# Designing a nanobody against a ribonuclease P protein

The target is the protein component of ribonuclease P, the enzyme that trims precursor tRNAs, from the Patescibacteria group.

Target sequence: MIPKDKRLISKKDFSRVFSKGRIFHGRGLSAKICRNSLEFSRFGLVISTKVSKKAVLRNKARRRLRSIVGRLLPSIKGNQDVAILARKEVLDMTFEQIETSTIHLLEKVGLLKSGDQP

Starting nanobody: QVQLQESGGGLVQAGGSLRLSCAASGYDFPLLLMGWYRQAPGKEREFVAAIRVSGRTNYADSVKGRFTISRDNAKNTVYLQMNSLKPEDTAVYYCAAKINLLRPETYWGQGTQVTVSS

The predicted pose of the binder on its target:
Amino acid sequence: MIPKDKRLISKKDFSRVFSKGRIFHGRGLSAKICRNSLEFSRFGLVISTKVSKKAVLRNKARRRLRSIVGRLLPSIKGNQDVAILARKEVLDMTFEQIETSTIHLLEKVGLLKSGDQP
Amino acid sequence: QVQLQESGGGLVQAGGSLRLSCAASGYDFPLLLMGWYRQAPGKEREFVAAIRVSGRTNYADSVKGRFTISRDNAKNTVYLQMNSLKPEDTAVYYCAAKINLLRPETYWGQGTQVTVSS
């Protein structure tokens, strides 16, 4: 679960991220990232009808991504607004594959805190 | 599920070098977070080095500049190159793996003894 204050909600904030954000690609997912003026990062999850016309499938993918990002928050650096965009491939991925892809994507962006150890 | 086997330990004089290897099986190796820990007699196991899927590394301060962790995804193997060895580096060295930072399980090898003589 992502706390409300760490959600990217307003149309203005989404528009800024989409127009000015840098884009990064991973398996089944992309991230657009733009610096904010907050001490924490905020997340928007974008799963359009182009991914699936079936709301049940979109809602399942959204719940999975929300759970993953929420658990990652303690490991995430601040000061960024992030839109995570799902592609159709995400519907064919297992939860573990989506989890791993999300983590790799955020690492590629440079958003994960250093010191991750086994 | 993940199985790890270390090799390359032994006796070496201070100032010398050793290279440790850890072969991994039972999981898709390029997706593993890999690392090395060590445990001297009467002390707690301590972090030495880690390498992420992206190739980013981090080291304990006590080994920084002397030890280098690397991975060979084609051979499912992680390495620890240990240079300028000191008697205080004497320990059992353990390979460690984690599927990703959200999975609590750490998988351990059985360890390999490194002894550095004066």
């Amino acid at each position: 679960m992502i706390p409300k204050d760490k959600r990217l909600i307003s149309k203005k904030d989404f528009s800024r991220v989409f127009s000015k954000g840098r884009i990064f690609h991973g398996r089944g997912l992309s991230a657009k990232i733009c610096r904010n003026s907050l001490e924490f990062s905020r997340f928007g999850l974008v799963i359009s009808t182009k991914v699936s016309k079936k709301a049940v499938l979109r809602n399942k993918a959204r719940r999975r991504l929300r759970s993953i990002v929420g658990r990652l928050l303690p490991s995430i650096k601040g000061n960024q607004d992030v839109a995570i965009l799902a592609r159709k491939e995400v519907l064919d991925m297992t939860f573990e594959q989506i989890e791993t892809s999300t983590i790799h994507l955020l690492e590629k962006v440079g958003l994960l805190k250093s010191g991750d150890q086994p | 599920q993940v199985q790890l086997q270390e090799s390359g330990g032994g006796l070496v004089q201070a100032g010398g070098s050793l290279r440790l290897s850890c072969a991994a099986s039972g999981y898709d190796f390029p997706l593993l977070l890999m690392g090395w820990y060590r445990q001297a007699p009467g002390k707690e196991r301590e972090f030495v080095a880690a390498i992420r899927v992206s190739g980013r590394t981090n080291y304990a301060d006590s080994v920084k500049g002397r030890f280098t962790i690397s991975r060979d995804n084609a051979k499912n193997t992680v390495y620890l190159q240990m240079n300028s060895l000191k008697p205080e580096d004497t320990a059992v060295y353990y390979c460690a793996a984690k599927i990703n930072l959200l999975r609590p399980e750490t998988y351990w090898g059985q360890g390999t003894q490194v002894t550095v003589s004066s």

The starting binder lies against a target helix bearing E96, E99, T100, I103, H104 and E107, and reaches nearby L72 and the C-terminal tail, D116 to P118. Numbering runs sequentially along each chain, without an antibody scheme. All structures and binding outcomes here are computed, not measured. Each variant is compared with its parent, the best design so far.

## V53F + L102I + R103T

Binder V53 in CDR2 rests on target H104. In CDR3, L102 contacts target R71, L72, E99 and I103, and R103 forms a salt bridge with target E99. With these changes, predicted affinity is neither gained nor lost.

F53 extends to target E107 and K108, and I102 keeps the leucine's partners. The salt bridge and binder N100's hydrogen bonds disappear, so gains and losses may cancel.

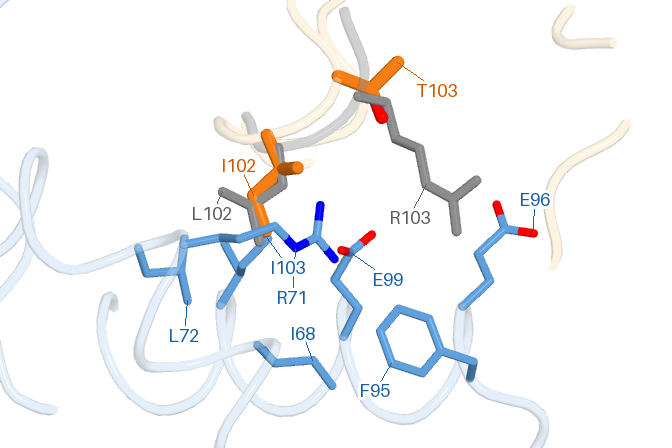
L102I + R103T near target L72, E99 and I103, with old side chains gray, new ones orange and target residues blue. Throughout, dashed lines are the polar contacts of just the one model drawn; a bond that most other predictions lack is treated as absent in the text.

## K98R

Binder K98 in CDR3 lies against target P118. With arginine here, the nanobody is expected to bind about as well as before. R98 keeps that contact and adds a hydrogen bond to the target Q117 backbone, to no evident benefit.

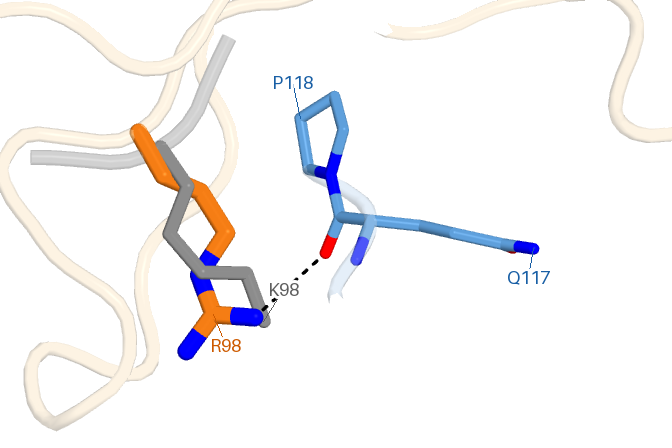
K98R beside target Q117 and P118.

## T106S

Binder T106, also in CDR3, contacts target P118. If it becomes serine, predicted binding stays put. S106 only grazes the proline, suggesting that the missing methyl group contributes little.

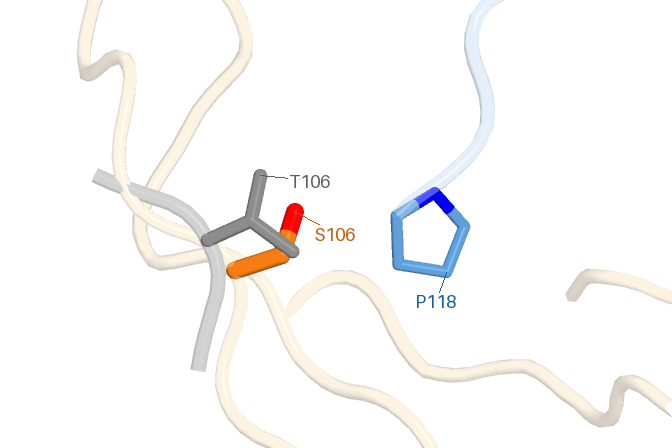
T106S beside target P118.

## G35M + R56Y + L101G

Binder G35 in CDR1 brushes target P118, and R56 in CDR2 brushes target E107 and S114. L101 in CDR3 sits against target L72 and I103. The combination counts as a large loss for predicted binding.

No reliable complex emerges. Removing leucine's hydrophobic contact or crowding position 35 could be responsible, but the effects cannot be separated.

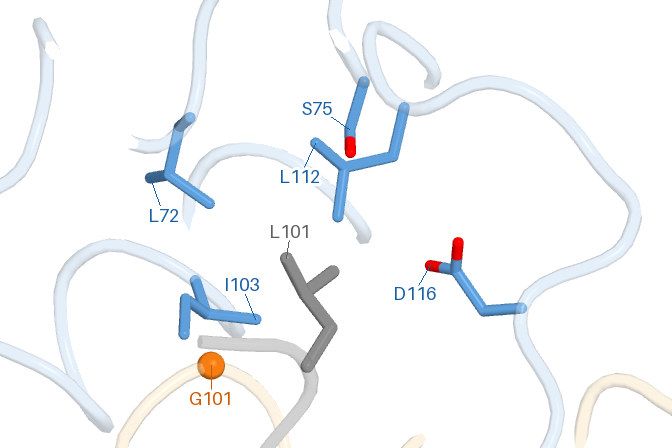
L101G near target L72, I103 and L112, overlaid on the parent's pose.

## M34L + G35W + L101N

Binder M34 and G35 in CDR1 lie at the fringe of target P118, while L101 meets target L72 and I103. For this variant, computed affinity falls sharply.

The binder's placement is again uncertain. Asparagine is a polar substitute in a hydrophobic contact, and tryptophan may not fit where glycine sits.

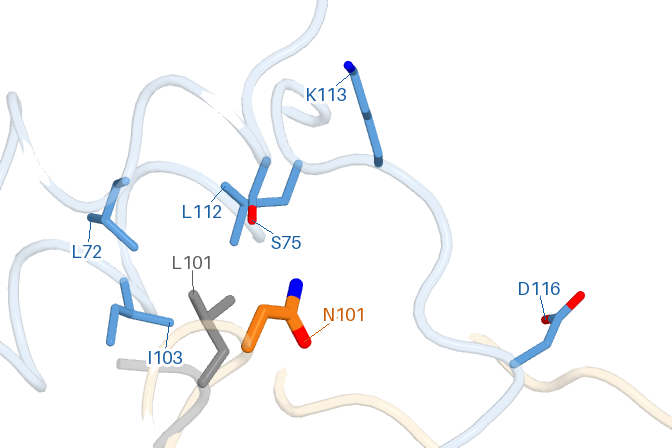
L101N near target L72, I103 and L112.

## K98R + L101P + T106D

Binder K98 and T106 both touch target P118, and L101 touches target L72 and I103. Modelled binding is diminished by changing the three together.

No dependable pose is found. Since K98R alone is neutral, suspicion falls on the proline, the new negative charge or the combination.

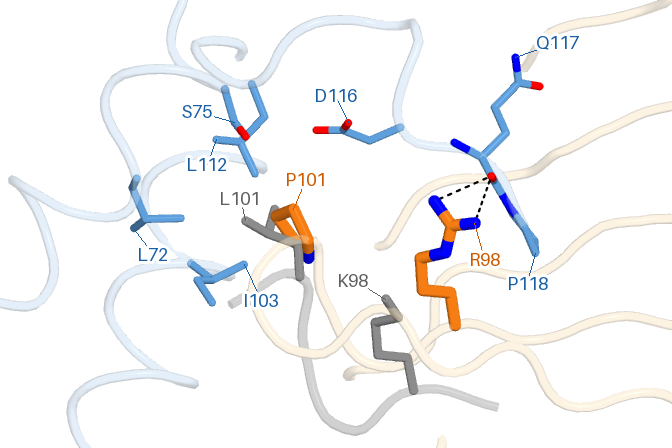
L101P + K98R near target L72, I103, Q117 and P118.

## R56F

Binder R56 makes only glancing contact with target E107 and S114. As a result of R56F, predicted affinity is essentially unchanged. The phenylalanine finds no lasting partner, consistent with a peripheral position in this pose.

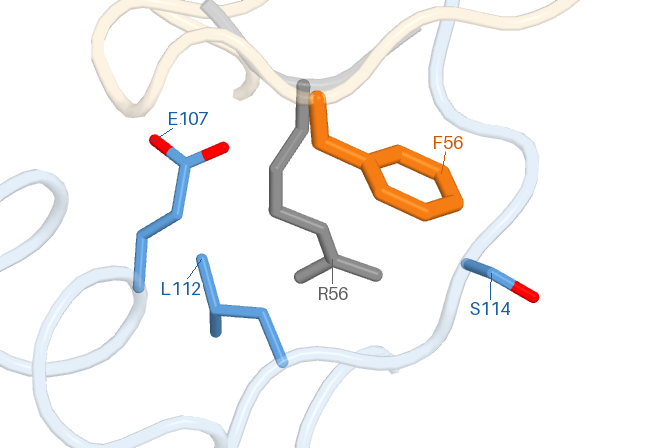
R56F near target E107, L112 and S114.

## L101A

This change alone shortens binder L101, the side chain against target L72 and I103. The nanobody ends up binding worse in the prediction.

A101 loses target L72 and merely skims I103 and D116. A methyl group is probably too small to cover this hydrophobic patch.

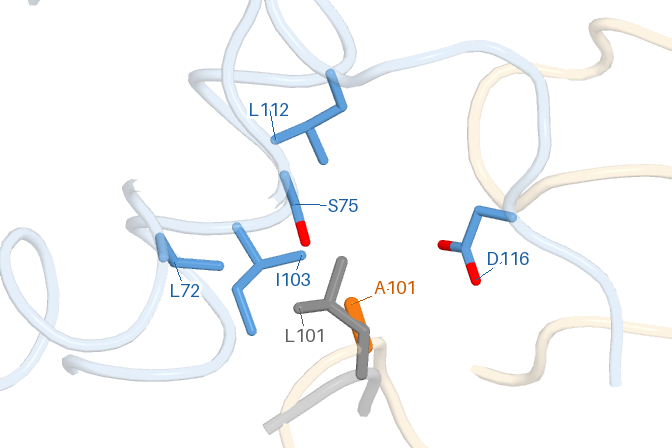
L101A near target L72, I103 and D116.

## R103N

Binder R103 pairs with the negative charge of target E99. If it becomes asparagine, expected binding goes down.

The complex is no longer modelled with confidence. Asparagine cannot form the salt bridge, but the neutral variant containing R103T also lacks it, so that loss is at most a partial explanation.

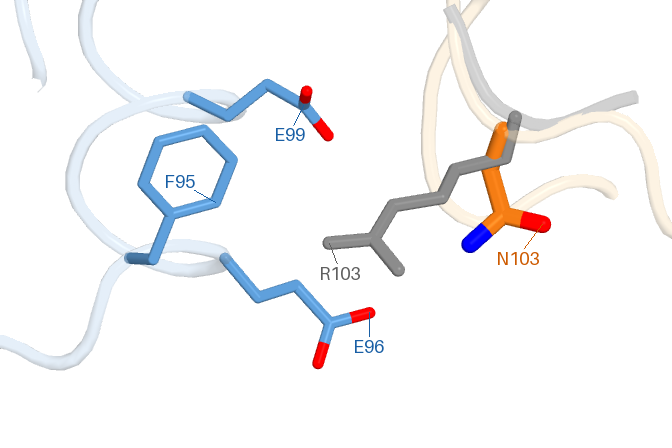
R103N near target E96 and E99.

## V53T + N100Y + L102E

Binder V53 contacts target H104, N100 in CDR3 hydrogen-bonds to target E99 and T100, and L102 lies among target R71, L72, E99 and I103. This set is a predicted setback for binding.

No clear pose results. Glutamate may be unwelcome beside target E99 and the hydrophobic residues, and tyrosine is unlikely to reproduce asparagine's bonds.

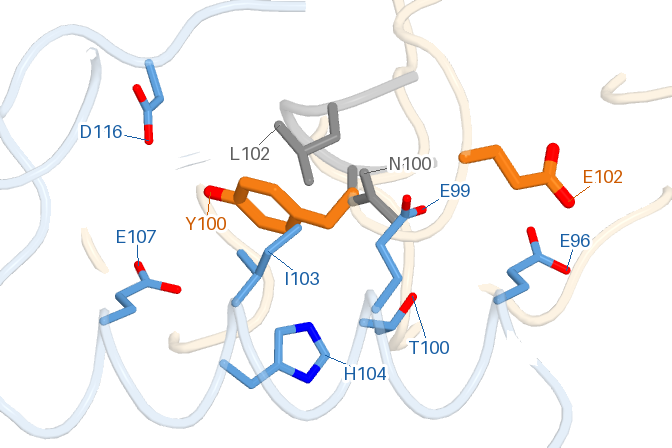
N100Y + L102E near target E99, T100 and I103, overlaid on the parent's pose.

## L33F + L101R + R103Q

Binder L33 in CDR1 contacts target Q117 and P118, L101 covers target L72 and I103, and R103 pairs with target E99. Predicted affinity falls relative to the parent.

The model cannot place this variant reliably. It puts a charge at a hydrophobic contact, removes one from a salt bridge and adds bulk near the tail, and any of these could matter.

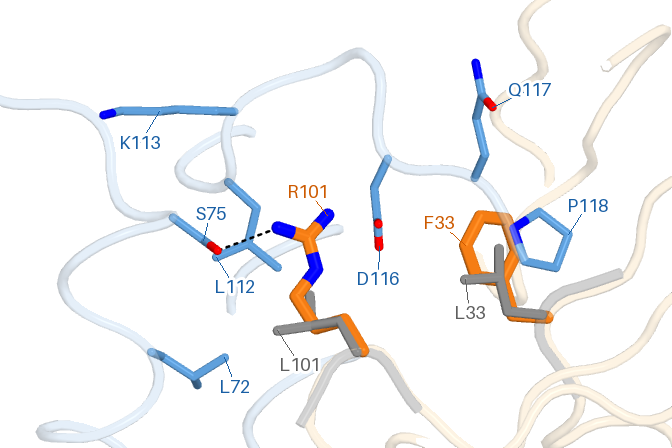
L101R + L33F near target L72, Q117 and P118.

## S54Y

Binder S54 in CDR2 hydrogen-bonds to target E107. Computed binding is enhanced by tyrosine here, and this variant becomes the parent.

Y54 spreads across target H104, E107 and K108, while binder L31 gains contact with H104. The ring's broad coverage of the helix probably outweighs both the lost hydrogen bond and the approach of binder R56 to the like charge of target K77.

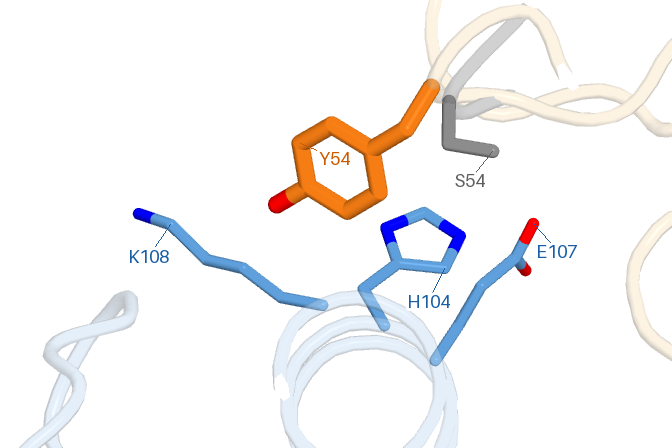
S54Y beside target H104, E107 and K108.

## R52Y + A96V + L102A

Binder R52 in CDR2 forms salt bridges with target E107 and D116. In CDR3, A96 touches target P118, and L102 contacts target R71, L72, E99 and I103. As a result of these changes, much predicted affinity is lost.

The pose becomes uncertain. Losing arginine's charge pairing and leucine's bulk are both plausible causes, though neither is tested alone.

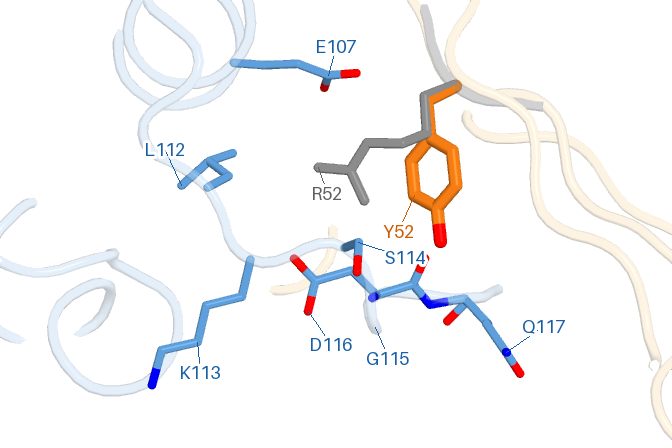
R52Y near target E107 and D116, overlaid on the parent's pose.

## P30G + L33I + L101P

In this parent, binder P30 in CDR1 has no stable partner, L33 grazes target P118, and L101 contacts target L72, I103 and D116. The variant ends up binding better in the model, and all three changes are carried forward.

The binder shifts. I33 meets target H104 and P118, and P101 rests on target I103 and E107. G30 makes no lasting contact, but nearby binder D28 gains a salt bridge to target R27 and a hydrogen bond to Q97. Binder L31 and Y54 both give up packing against target H104.

Glycine may free CDR1 to settle differently. L101P also appears in an earlier, lower-ranked variant, so its value probably depends on the accompanying changes.

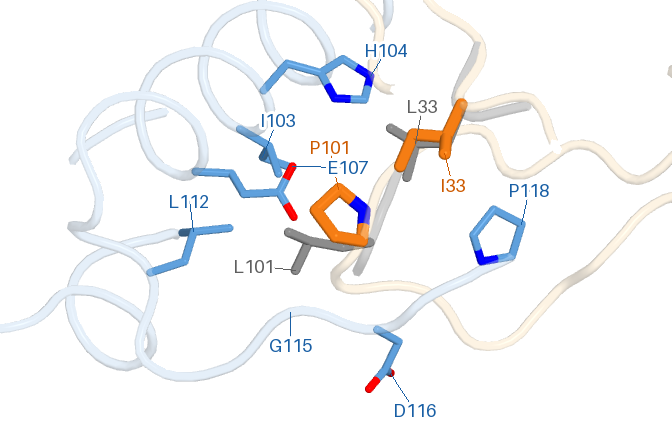
L101P + L33I near target I103, H104, E107 and P118, with the parent overlaid on the new pose.

## Y54G

Binder Y54 now hydrogen-bonds to target E107 and lies against K108. If it becomes glycine, predicted binding goes down steeply.

No convincing complex remains. Glycine can supply neither side-chain interaction and may loosen CDR2, which supports tyrosine's role as an anchor.

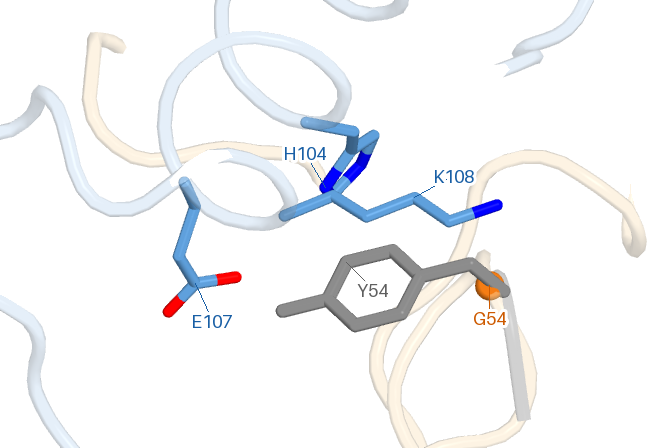
Y54G near target H104, E107 and K108, overlaid on the parent's pose.

## L31M + I33N + G35N

In CDR1, binder L31 contacts target R27, Q97 and S101, and its backbone hydrogen-bonds to target H104. I33 touches target H104 and P118, while G35 has no regular partner. The set rates as a major loss for expected binding.

M31 keeps similar contacts, but N33 only skims target H104 and E107, and N35 grazes P118. Hydrogen bonds from binder D28, Y54 and R56 vanish, although binder R103 regains its salt bridge to target E99. Weaker packing at position 33 may unsettle the wider interface, but no variant isolates it.

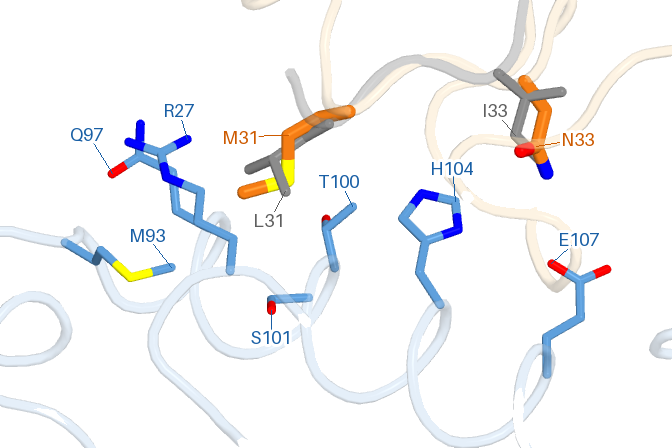
L31M + I33N near target R27, Q97 and H104.

## A96I + K98W

Binder A96 brushes target P118, and K98 lies against it. For this variant, computed affinity rises, and it becomes the parent.

W98 contacts target Q117 and P118, whereas I96 has no persistent target contact. Binder R52 and N100 gain hydrogen bonds to the tail, and binder P101 reaches target L112. Tryptophan may offer the tail a flat resting surface that lysine and arginine lack, though I96 could help indirectly.

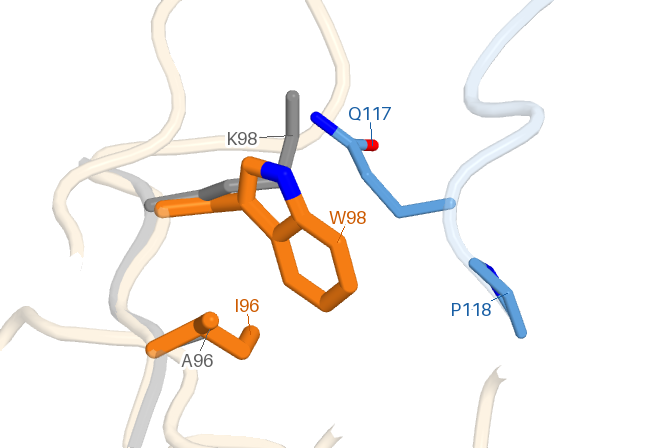
K98W + A96I beside target Q117 and P118.

## L31N + R56Y + N100A

Binder L31 contacts target Q97 and S101, with a backbone hydrogen bond to H104. R56 bonds to the target K108 backbone, and N100 touches target I103 while its backbone bonds to Q117. Predicted binding is greatly diminished by these changes, and the parent stays.

The model yields no trustworthy pose. Reduced packing at positions 31 and 100 may contribute, as may replacing R56, which has gained a hydrogen bond since the neutral R56F variant.

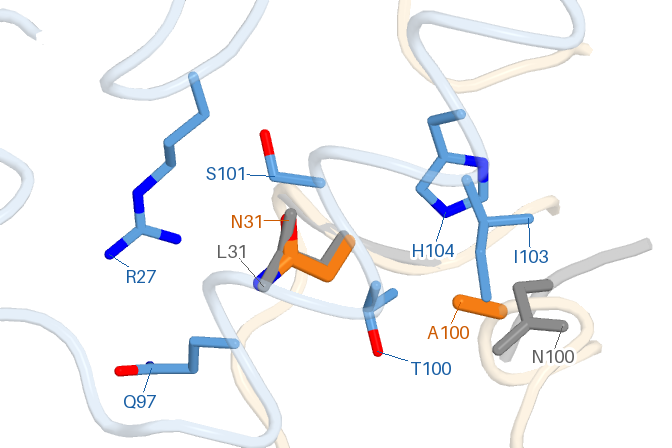
L31N + N100A near target Q97, S101, I103 and H104, overlaid on the parent's pose.

## What the target wants from a binder

The best design carries P30G + L33I + S54Y + A96I + K98W + L101P. It is predicted to bind far better than the starting nanobody, with a confidently modelled interface.

Final nanobody: QVQLQESGGGLVQAGGSLRLSCAASGYDFGLLIMGWYRQAPGKEREFVAAIRVYGRTNYADSVKGRFTISRDNAKNTVYLQMNSLKPEDTAVYYCIAWINPLRPETYWGQGTQVTVSS

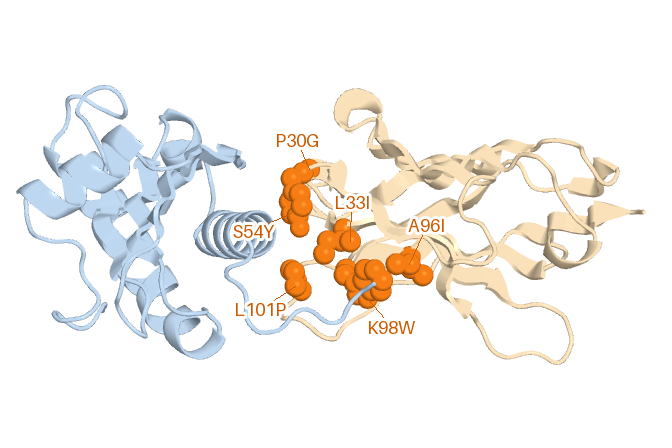
The final complex, with the target pale blue, the binder pale orange and side chains that differ from the start as orange spheres.

The predictions favor broad packing along the target helix. The best-supported choice is tyrosine at binder position 54, against target E107 and K108. Nonpolar binder L31 covers target Q97 and S101, I33 and V53 meet target H104, and P101 and L102 cover target I103 and L112. At the tail, the favored design places aromatic binder W98 against target Q117 and P118.

Complementary charges surround this packing: binder D28 pairs with target R27, binder R52 with target E107, and binder R103 with target E96.

The predictions argue against glycine at binder position 54 and alanine in place of L101. Less certainly, because the changes come in groups, they disfavor polar residues at binder positions 31, 33, 101 and 102, replacing G35, and removing the charge of R52.